The target is the heme-degrading monooxygenase HmoA from Paenibacillaceae.

Target sequence: MISEVASLYIIDGLASEFESQFRRASPLLSGSRGYISHELHKCIEERNKYLLMIKWRSVSDHLISFKQSTAYEEWRLMLAPFFDSAVEAEHYISIRLPSTNSDTSKVSEGPI

Starting minibinder sequence: MSEAERERKRRLLREYRRLAVAKIEKLNEEADEALREVDEDFFSGGGSGPESPAEAAEAVRARYLKNLSDLNELTKERMRELERRR

This is the structural model for those sequences.
């Protein structure tokens, strides 16, 4: 599992329109092979700055399957006009931290 | 180029892009209206139409994406022209 992280800088005055268009485009991400989840965060300290976080099952699902898909082209067409600067994404692997003990913590044992 | 000229150029390019975004919103509205018309035709039982409701909806989406692609390319070309003129 990998996390894709990008800082998005939106044209001043268009943040609400960007958020609306992003919601319209979200199914292109969530319908993609290897997609796990995504979050869009608005920066508190800086207007028109967002952080996009996408979790993918593997590097090949992201870098090969999605980036070569028509869904990516559609996603790019819908959203790129809102960006005030070039988008640069980075990719991360989660590192388990000693202060987190999820192996001994069980919240539910339900069927789902 | 002075800092003031760079700032003015950045402001002009942002304003042009803001106008382009307004056109995107119009394309969104046109696509939504066209999809409502597909639903209305299906609901009223239009019999001998050339396509199924699913095919008609896909045609609406394909036209939307083409119009969006054309708008984005036009916007890119006009931004390049603005940068070249000065």
């Amino acid at each position: 599992m990998i996390s894709e992280v990008a800082s998005l800088y939106i044209i001043d005055g268009l943040a609400s329109e960007f958020e609306s268009q992003f919601r319209r485009a979200s199914p292109l991400l969530s319908g993609s092979r290897g997609y796990i989840s995504h979050e869009l965060h608005k920066c508190i300290e800086e207007r028109n700055k967002y952080l996009l976080m996408i979790k993918w099952r593997s590097v090949s699902d992201h870098l090969i399957s999605f980036k070569q898909s028509t869904a990516y082209e559609e996603w790019r067409l819908m959203l790129a006009p809102f960006f005030d600067s070039a988008v640069e994404a980075e990719h991360y692997i989660s590192i388990r931290l000693p202060s987190t003990n999820s192996d001994t913590s069980k919240v539910s044992e339900g069927p789902i | 180029m002075s800092e003031a000229e760079r700032e003015r150029k950045r402001r002009l390019l942002r304003e042009y892009r803001r106008l382009a975004v307004a056109k995107i919103e119009k394309l969104n509205e046109e696509a939504d209206e066209a999809l409502r018309e597909v639903d209305e035709d299906f609901f009223s039982g239009g019999g001998s139409g050339p396509e199924s409701p699913a095919e008609a909806a896909e045609a609406v989406r394909a036209r939307y994406l083409k119009n969006l692609s054309d708008l984005n390319e036009l916007t890119k070309e006009r931004m390049r022209e603005l940068e070249r003129r000065r």

All structures and binding effects here, however plausible, are computed predictions rather than measurements.

## Variant 1: R17Y and Y64N

Binder Arg17 rests against target Ile11 and hydrogen-bonds to the backbone of Ala80, Pro81 and Phe83, while binder Tyr64 grazes target Gln21, Arg24 and Met78. Do R17Y and Y64N together give a firmer predicted hold?

No, a far looser one, so the starting design remains the running best. No reliable bound arrangement emerges. Tyrosine probably cannot reproduce arginine's hydrogen bonds, but either swap could be responsible.

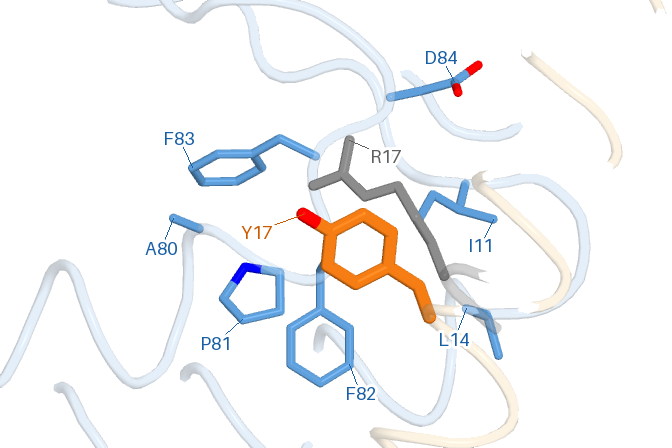
R17Y near target Ile11 and Ala80 to Asp84, with the old side chain gray, the new one orange and target residues blue. Throughout, dashed lines are the polar contacts of just the one model drawn; some don't hold up in repeat predictions, and the text doesn't count them.

## Variant 2: D32N and R61Y

Binder Asp32 and Arg61 form salt bridges with target Arg24 and Glu74, respectively. After D32N and R61Y, is the binder expected to bind more or less avidly?

Far less avidly, the prediction suggests, and its placement becomes uncertain. Each swap removes a charge that complements the target, though their effects cannot be separated here.

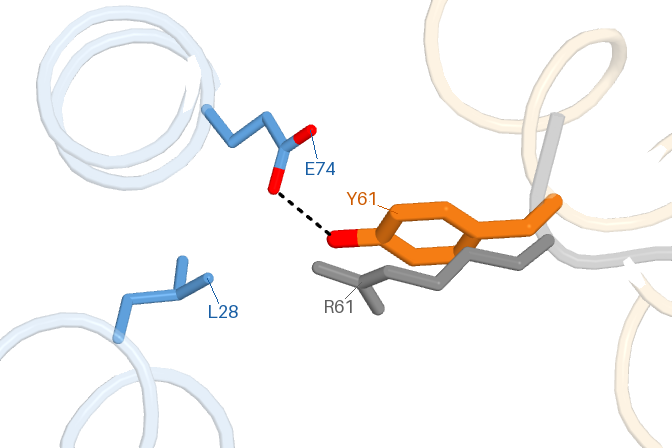
R61Y with target Leu28 and Glu74.

## Variant 3: N28W

Asn28, on the binder's first helix, hydrogen-bonds to target Gln21 and lies against target Arg24. Does N28W weaken the modelled interaction?

Yes, severely, leaving no trustworthy picture of the complex. Tryptophan is probably too bulky for this polar spot and poorly shaped to replace the small amide's hydrogen bond.

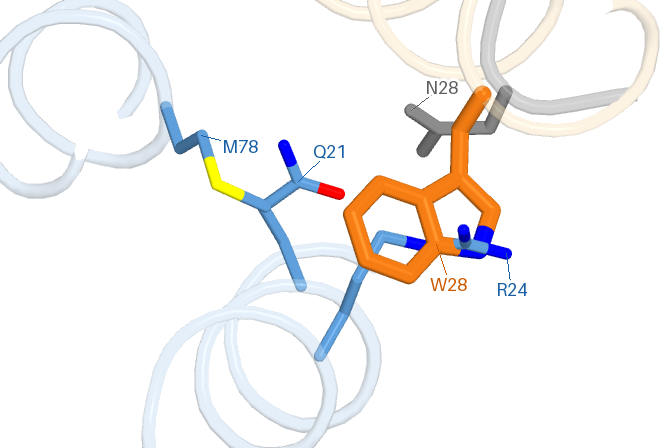
N28W with target Gln21, Arg24 and Met78.

## Variant 4: L65F

Leu65, on the binder's second helix, leans on target Glu74. Would you expect L65F to hold the target more firmly than the running best does?

It does in the prediction, and L65F is carried forward. Phe65 still touches Glu74 and also reaches target Met78, whose flexible, nonpolar side chain suits an aromatic neighbor. That packing seems to outweigh the loss of binder Arg17's hydrogen bonds to target Ala80 and Pro81.

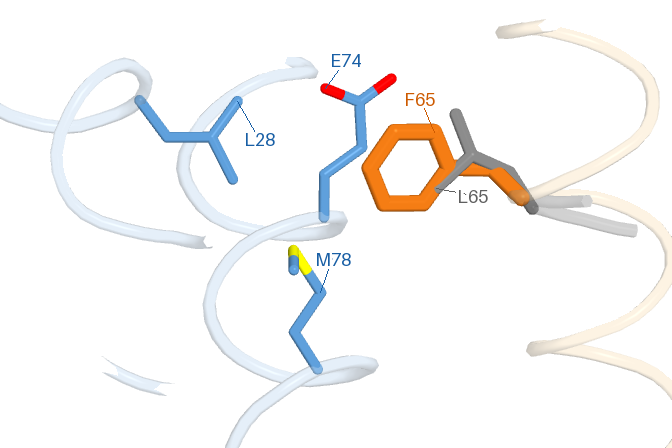
L65F with target Leu28, Glu74 and Met78.

## Variant 5: R17F

Binder Arg17 now touches target Ile11 and hydrogen-bonds to the backbone of target Phe83. After R17F, is computed binding more or less avid?

Far less avid, with no dependable placement for the binder. Phenylalanine offers backbone carbonyls no hydrogen bond, and its rigid ring may fit poorly here, as may tyrosine's.

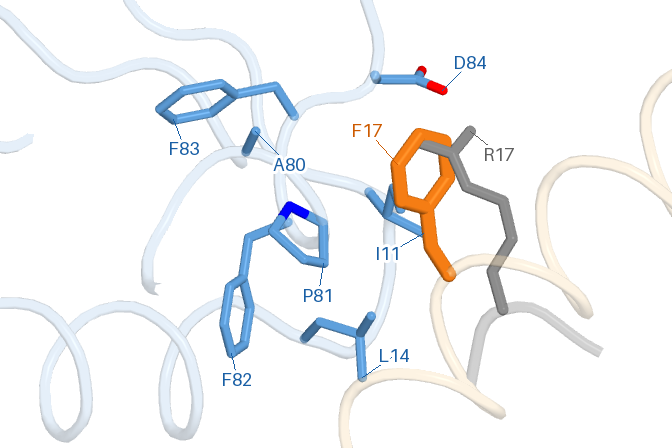
R17F with target Ile11, Leu14 and Ala80 to Asp84.

## Variant 6: R61K

Arg61, on the binder's second helix, pairs with target Glu74. Does R61K weaken the predicted interaction?

No, it is essentially unaffected, and the running best keeps arginine. Lys61 makes no lasting target contact, so this salt bridge appears dispensable. That casts suspicion on D32N in variant 2, although Tyr61 might bring problems of its own.

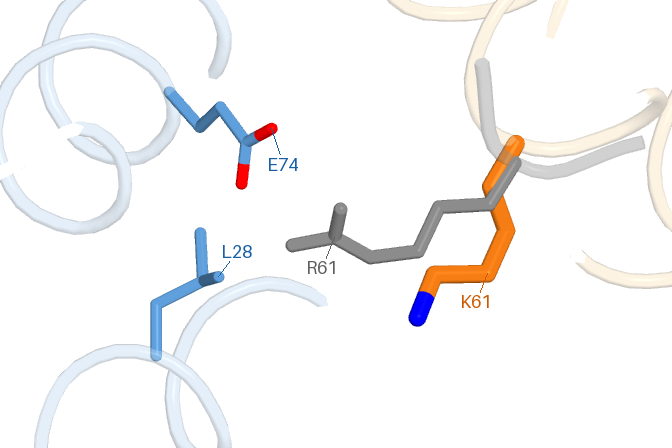
R61K with target Leu28 and Glu74.

## Variant 7: D32Q

Asp32, on the binder's first helix, forms a salt bridge with target Arg24. Might D32Q leave the target more firmly bound in the prediction?

No, far less firmly, and the modelled complex is too uncertain to reveal new contacts. Glutamine can hydrogen-bond, but it is longer and neutral, so polarity alone seems insufficient opposite this arginine.

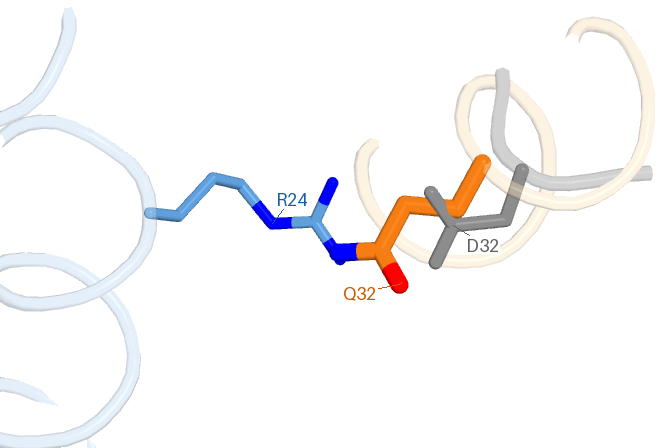
D32Q with target Arg24.

## Variant 8: R17N

Binder Arg17 meets target Ile11 and the Phe83 backbone. After R17N, should we expect more or less avid binding?

Far less avid binding is predicted. The binder sits differently, with Asn17 touching target Glu17 and hydrogen-bonding to target Arg24. Losing arginine's long reach may remove an anchor that this particular design needs.

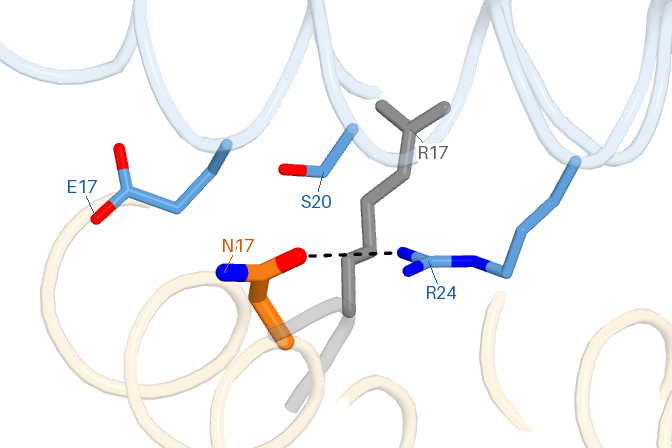
R17N with target Glu17, Ser20 and Arg24.

## Variant 9: R78K

Arg78, on the binder's second helix, has no persistent contact with the target. Does R78K weaken the computed interaction?

No, it is predicted to tighten, and R78K joins L65F in the running best. Lys78 keeps the positive charge and likewise finds no stable partner on the target, so the contacts do not explain the gain.

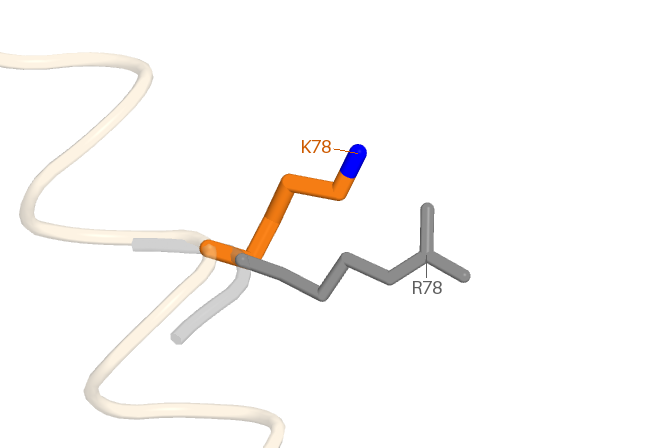
R78K, with no target residue near enough to draw.

## Variant 10: R85E

Arg85 lies in a loop at the binder's end and does not consistently touch the target. Does reversing its charge with R85E give a firmer predicted grip?

No, the grip is about the same, and the swap is not kept. Glu85 also lacks a regular target partner, which probably explains why its charge matters little.

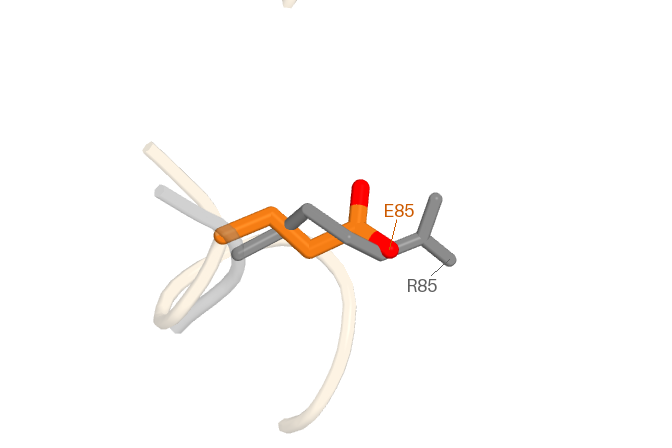
R85E, with no target residue near enough to draw.

## Variant 11: V21I and N28Y

Binder Val21 nestles against target Leu14, Glu17 and Phe82, while binder Asn28 hydrogen-bonds to target Gln21 and touches Arg24. After V21I and N28Y, is modelled binding more or less avid?

Far less avid, with no convincing bound arrangement. Tyr28 may crowd its site, as suspected for Trp28, but isoleucine's extra carbon could also interfere.

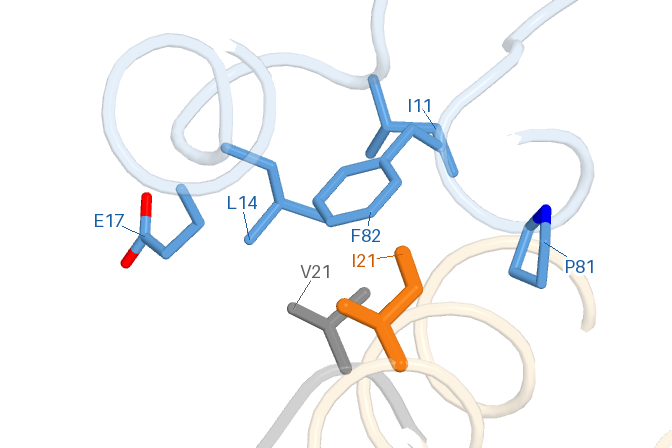
V21I with target Ile11, Leu14, Glu17, Pro81 and Phe82.

## Variant 12: D32G

Binder Asp32 offers its carboxylate to target Arg24. Does removing the side chain with D32G weaken the predicted interaction?

Yes, greatly, and the binder cannot be placed reliably. Glycine may loosen the helix, but the simplest explanation is the missing negative charge, which Asn32, Gln32 and Gly32 have in common.

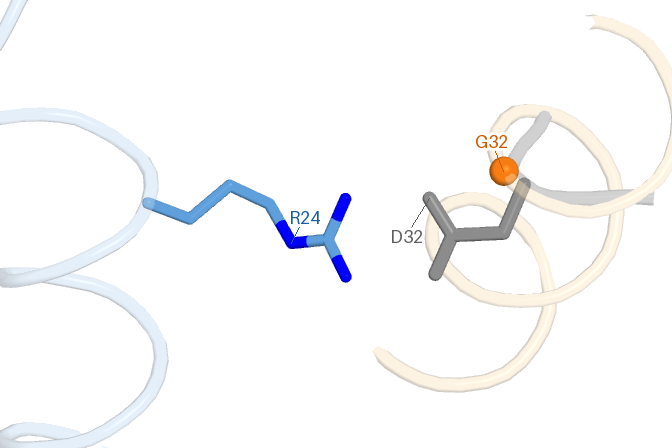
D32G with target Arg24.

## Variant 13: L13R and N72D

On the binder, first-helix Leu13 makes no sustained target contact, while second-helix Asn72 hydrogen-bonds to the backbone of target Leu77. Do L13R and N72D together secure the target more firmly in the prediction?

Yes, and both enter the running best. Asp72 forms a salt bridge with target Arg76 and rests on Leu77, whereas Arg13 finds no lasting partner. Elsewhere, binder Arg14 gains a salt bridge with target Asp84, binder Val21 reaches target Pro81, and binder Arg18 shifts from target Leu14 to Ile11. Binder Ser69 loses touch with Leu77. The new charge pairs plausibly help, but neither swap can be credited alone.

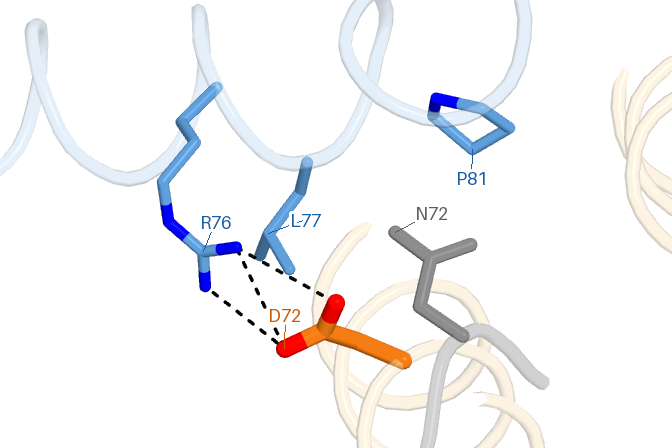
N72D with target Arg76, Leu77 and Pro81.

## Variant 14: R17N

In this running best, binder Arg17 touches target Ile11 and hydrogen-bonds to the Ala80 backbone. After R17N in this setting, is predicted binding more or less avid?

Apparently neither, and Arg17 stays. Asn17 and binder Ala20 both settle against target Pro81. The contrast with variant 8 suggests that the contacts gained since then steady the binder enough to spare the arginine.

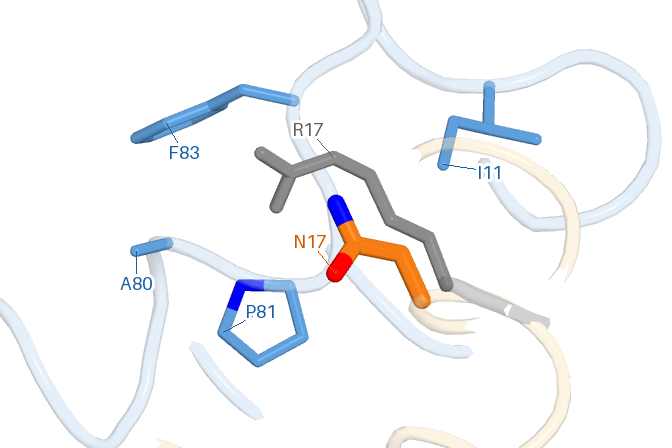
R17N with target Ile11, Ala80, Pro81 and Phe83.

## Variant 15: Y64H

Tyr64, on the binder's second helix, now hydrogen-bonds to target Gln21 and lies against target Met78. Does Y64H weaken the modelled interaction?

Yes, so tyrosine stays. His64 holds no steady target contact, binder Phe65 and Leu68 lose Met78, and binder Arg61 loses its salt bridge, although Phe65 picks up target Glu73 and Leu77. The smaller ring probably cannot span Gln21 and Met78, unsettling its neighbors.

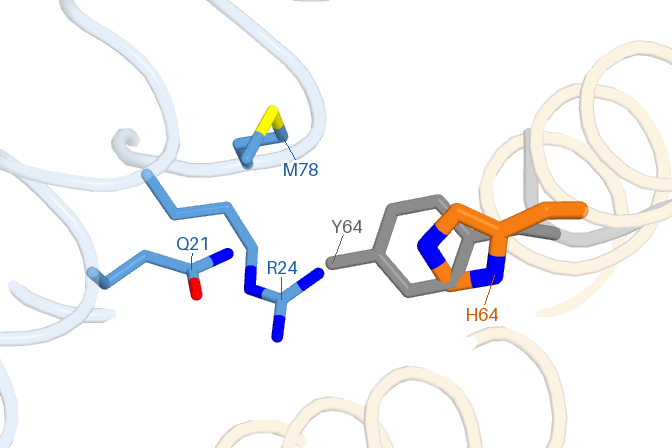
Y64H with target Gln21, Arg24 and Met78.

## Variant 16: I24A

Ile24, on the binder's first helix, presses against target Pro81. Is I24A predicted to hold the target more firmly than the running best does?

No, less firmly. Ala24 only brushes Pro81, and binder Tyr64 loses its hydrogen bond to target Gln21. Isoleucine's nonpolar bulk likely both covers the proline and helps position the tyrosine.

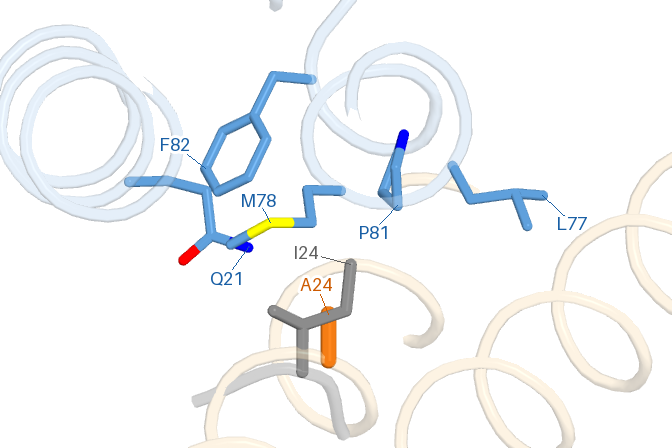
I24A with target Gln21, Leu77, Met78, Pro81 and Phe82.

## What the target wants

The best design overall carries L13R, L65F, N72D and R78K. It is predicted to bind far better than the start, with a confidently modelled interface.

Final sequence: MSEAERERKRRLRREYRRLAVAKIEKLNEEADEALREVDEDFFSGGGSGPESPAEAAEAVRARYFKNLSDLDELTKEKMRELERRR

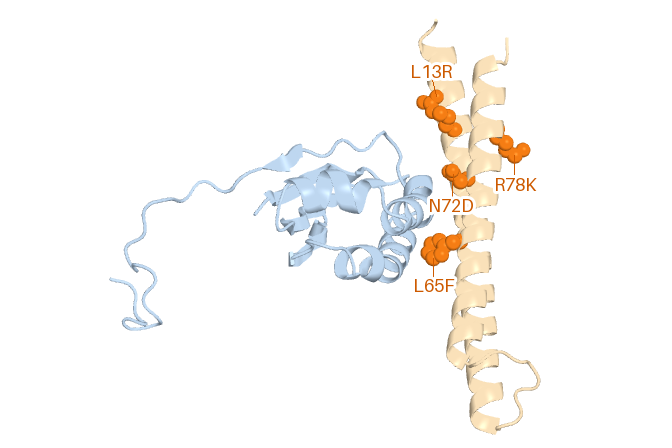
The final complex, with the target pale blue, the binder pale orange and side chains that differ from the start as orange spheres.

The predictions favor a nonpolar center, with binder Val21 and Ile24 covering target Leu14, Pro81 and Phe82, and binder Tyr64, Phe65 and Leu68 gathered around target Met78. Beside it, they favor an acid at binder position 32 for target Arg24, and a small amide at 28 and tyrosine at 64 for hydrogen bonds to target Gln21. The best design also pairs binder Asp72 with target Arg76 and binder Arg14 with target Asp84, though neither pair is tested alone.

The salt bridge from binder position 61 looks optional, and arginine is the safer choice at 17, where asparagine is tolerated only in the improved setting. The predictions argue against aromatic rings at 17 or 28, neutral residues at 32, and smaller side chains at 24 or 64.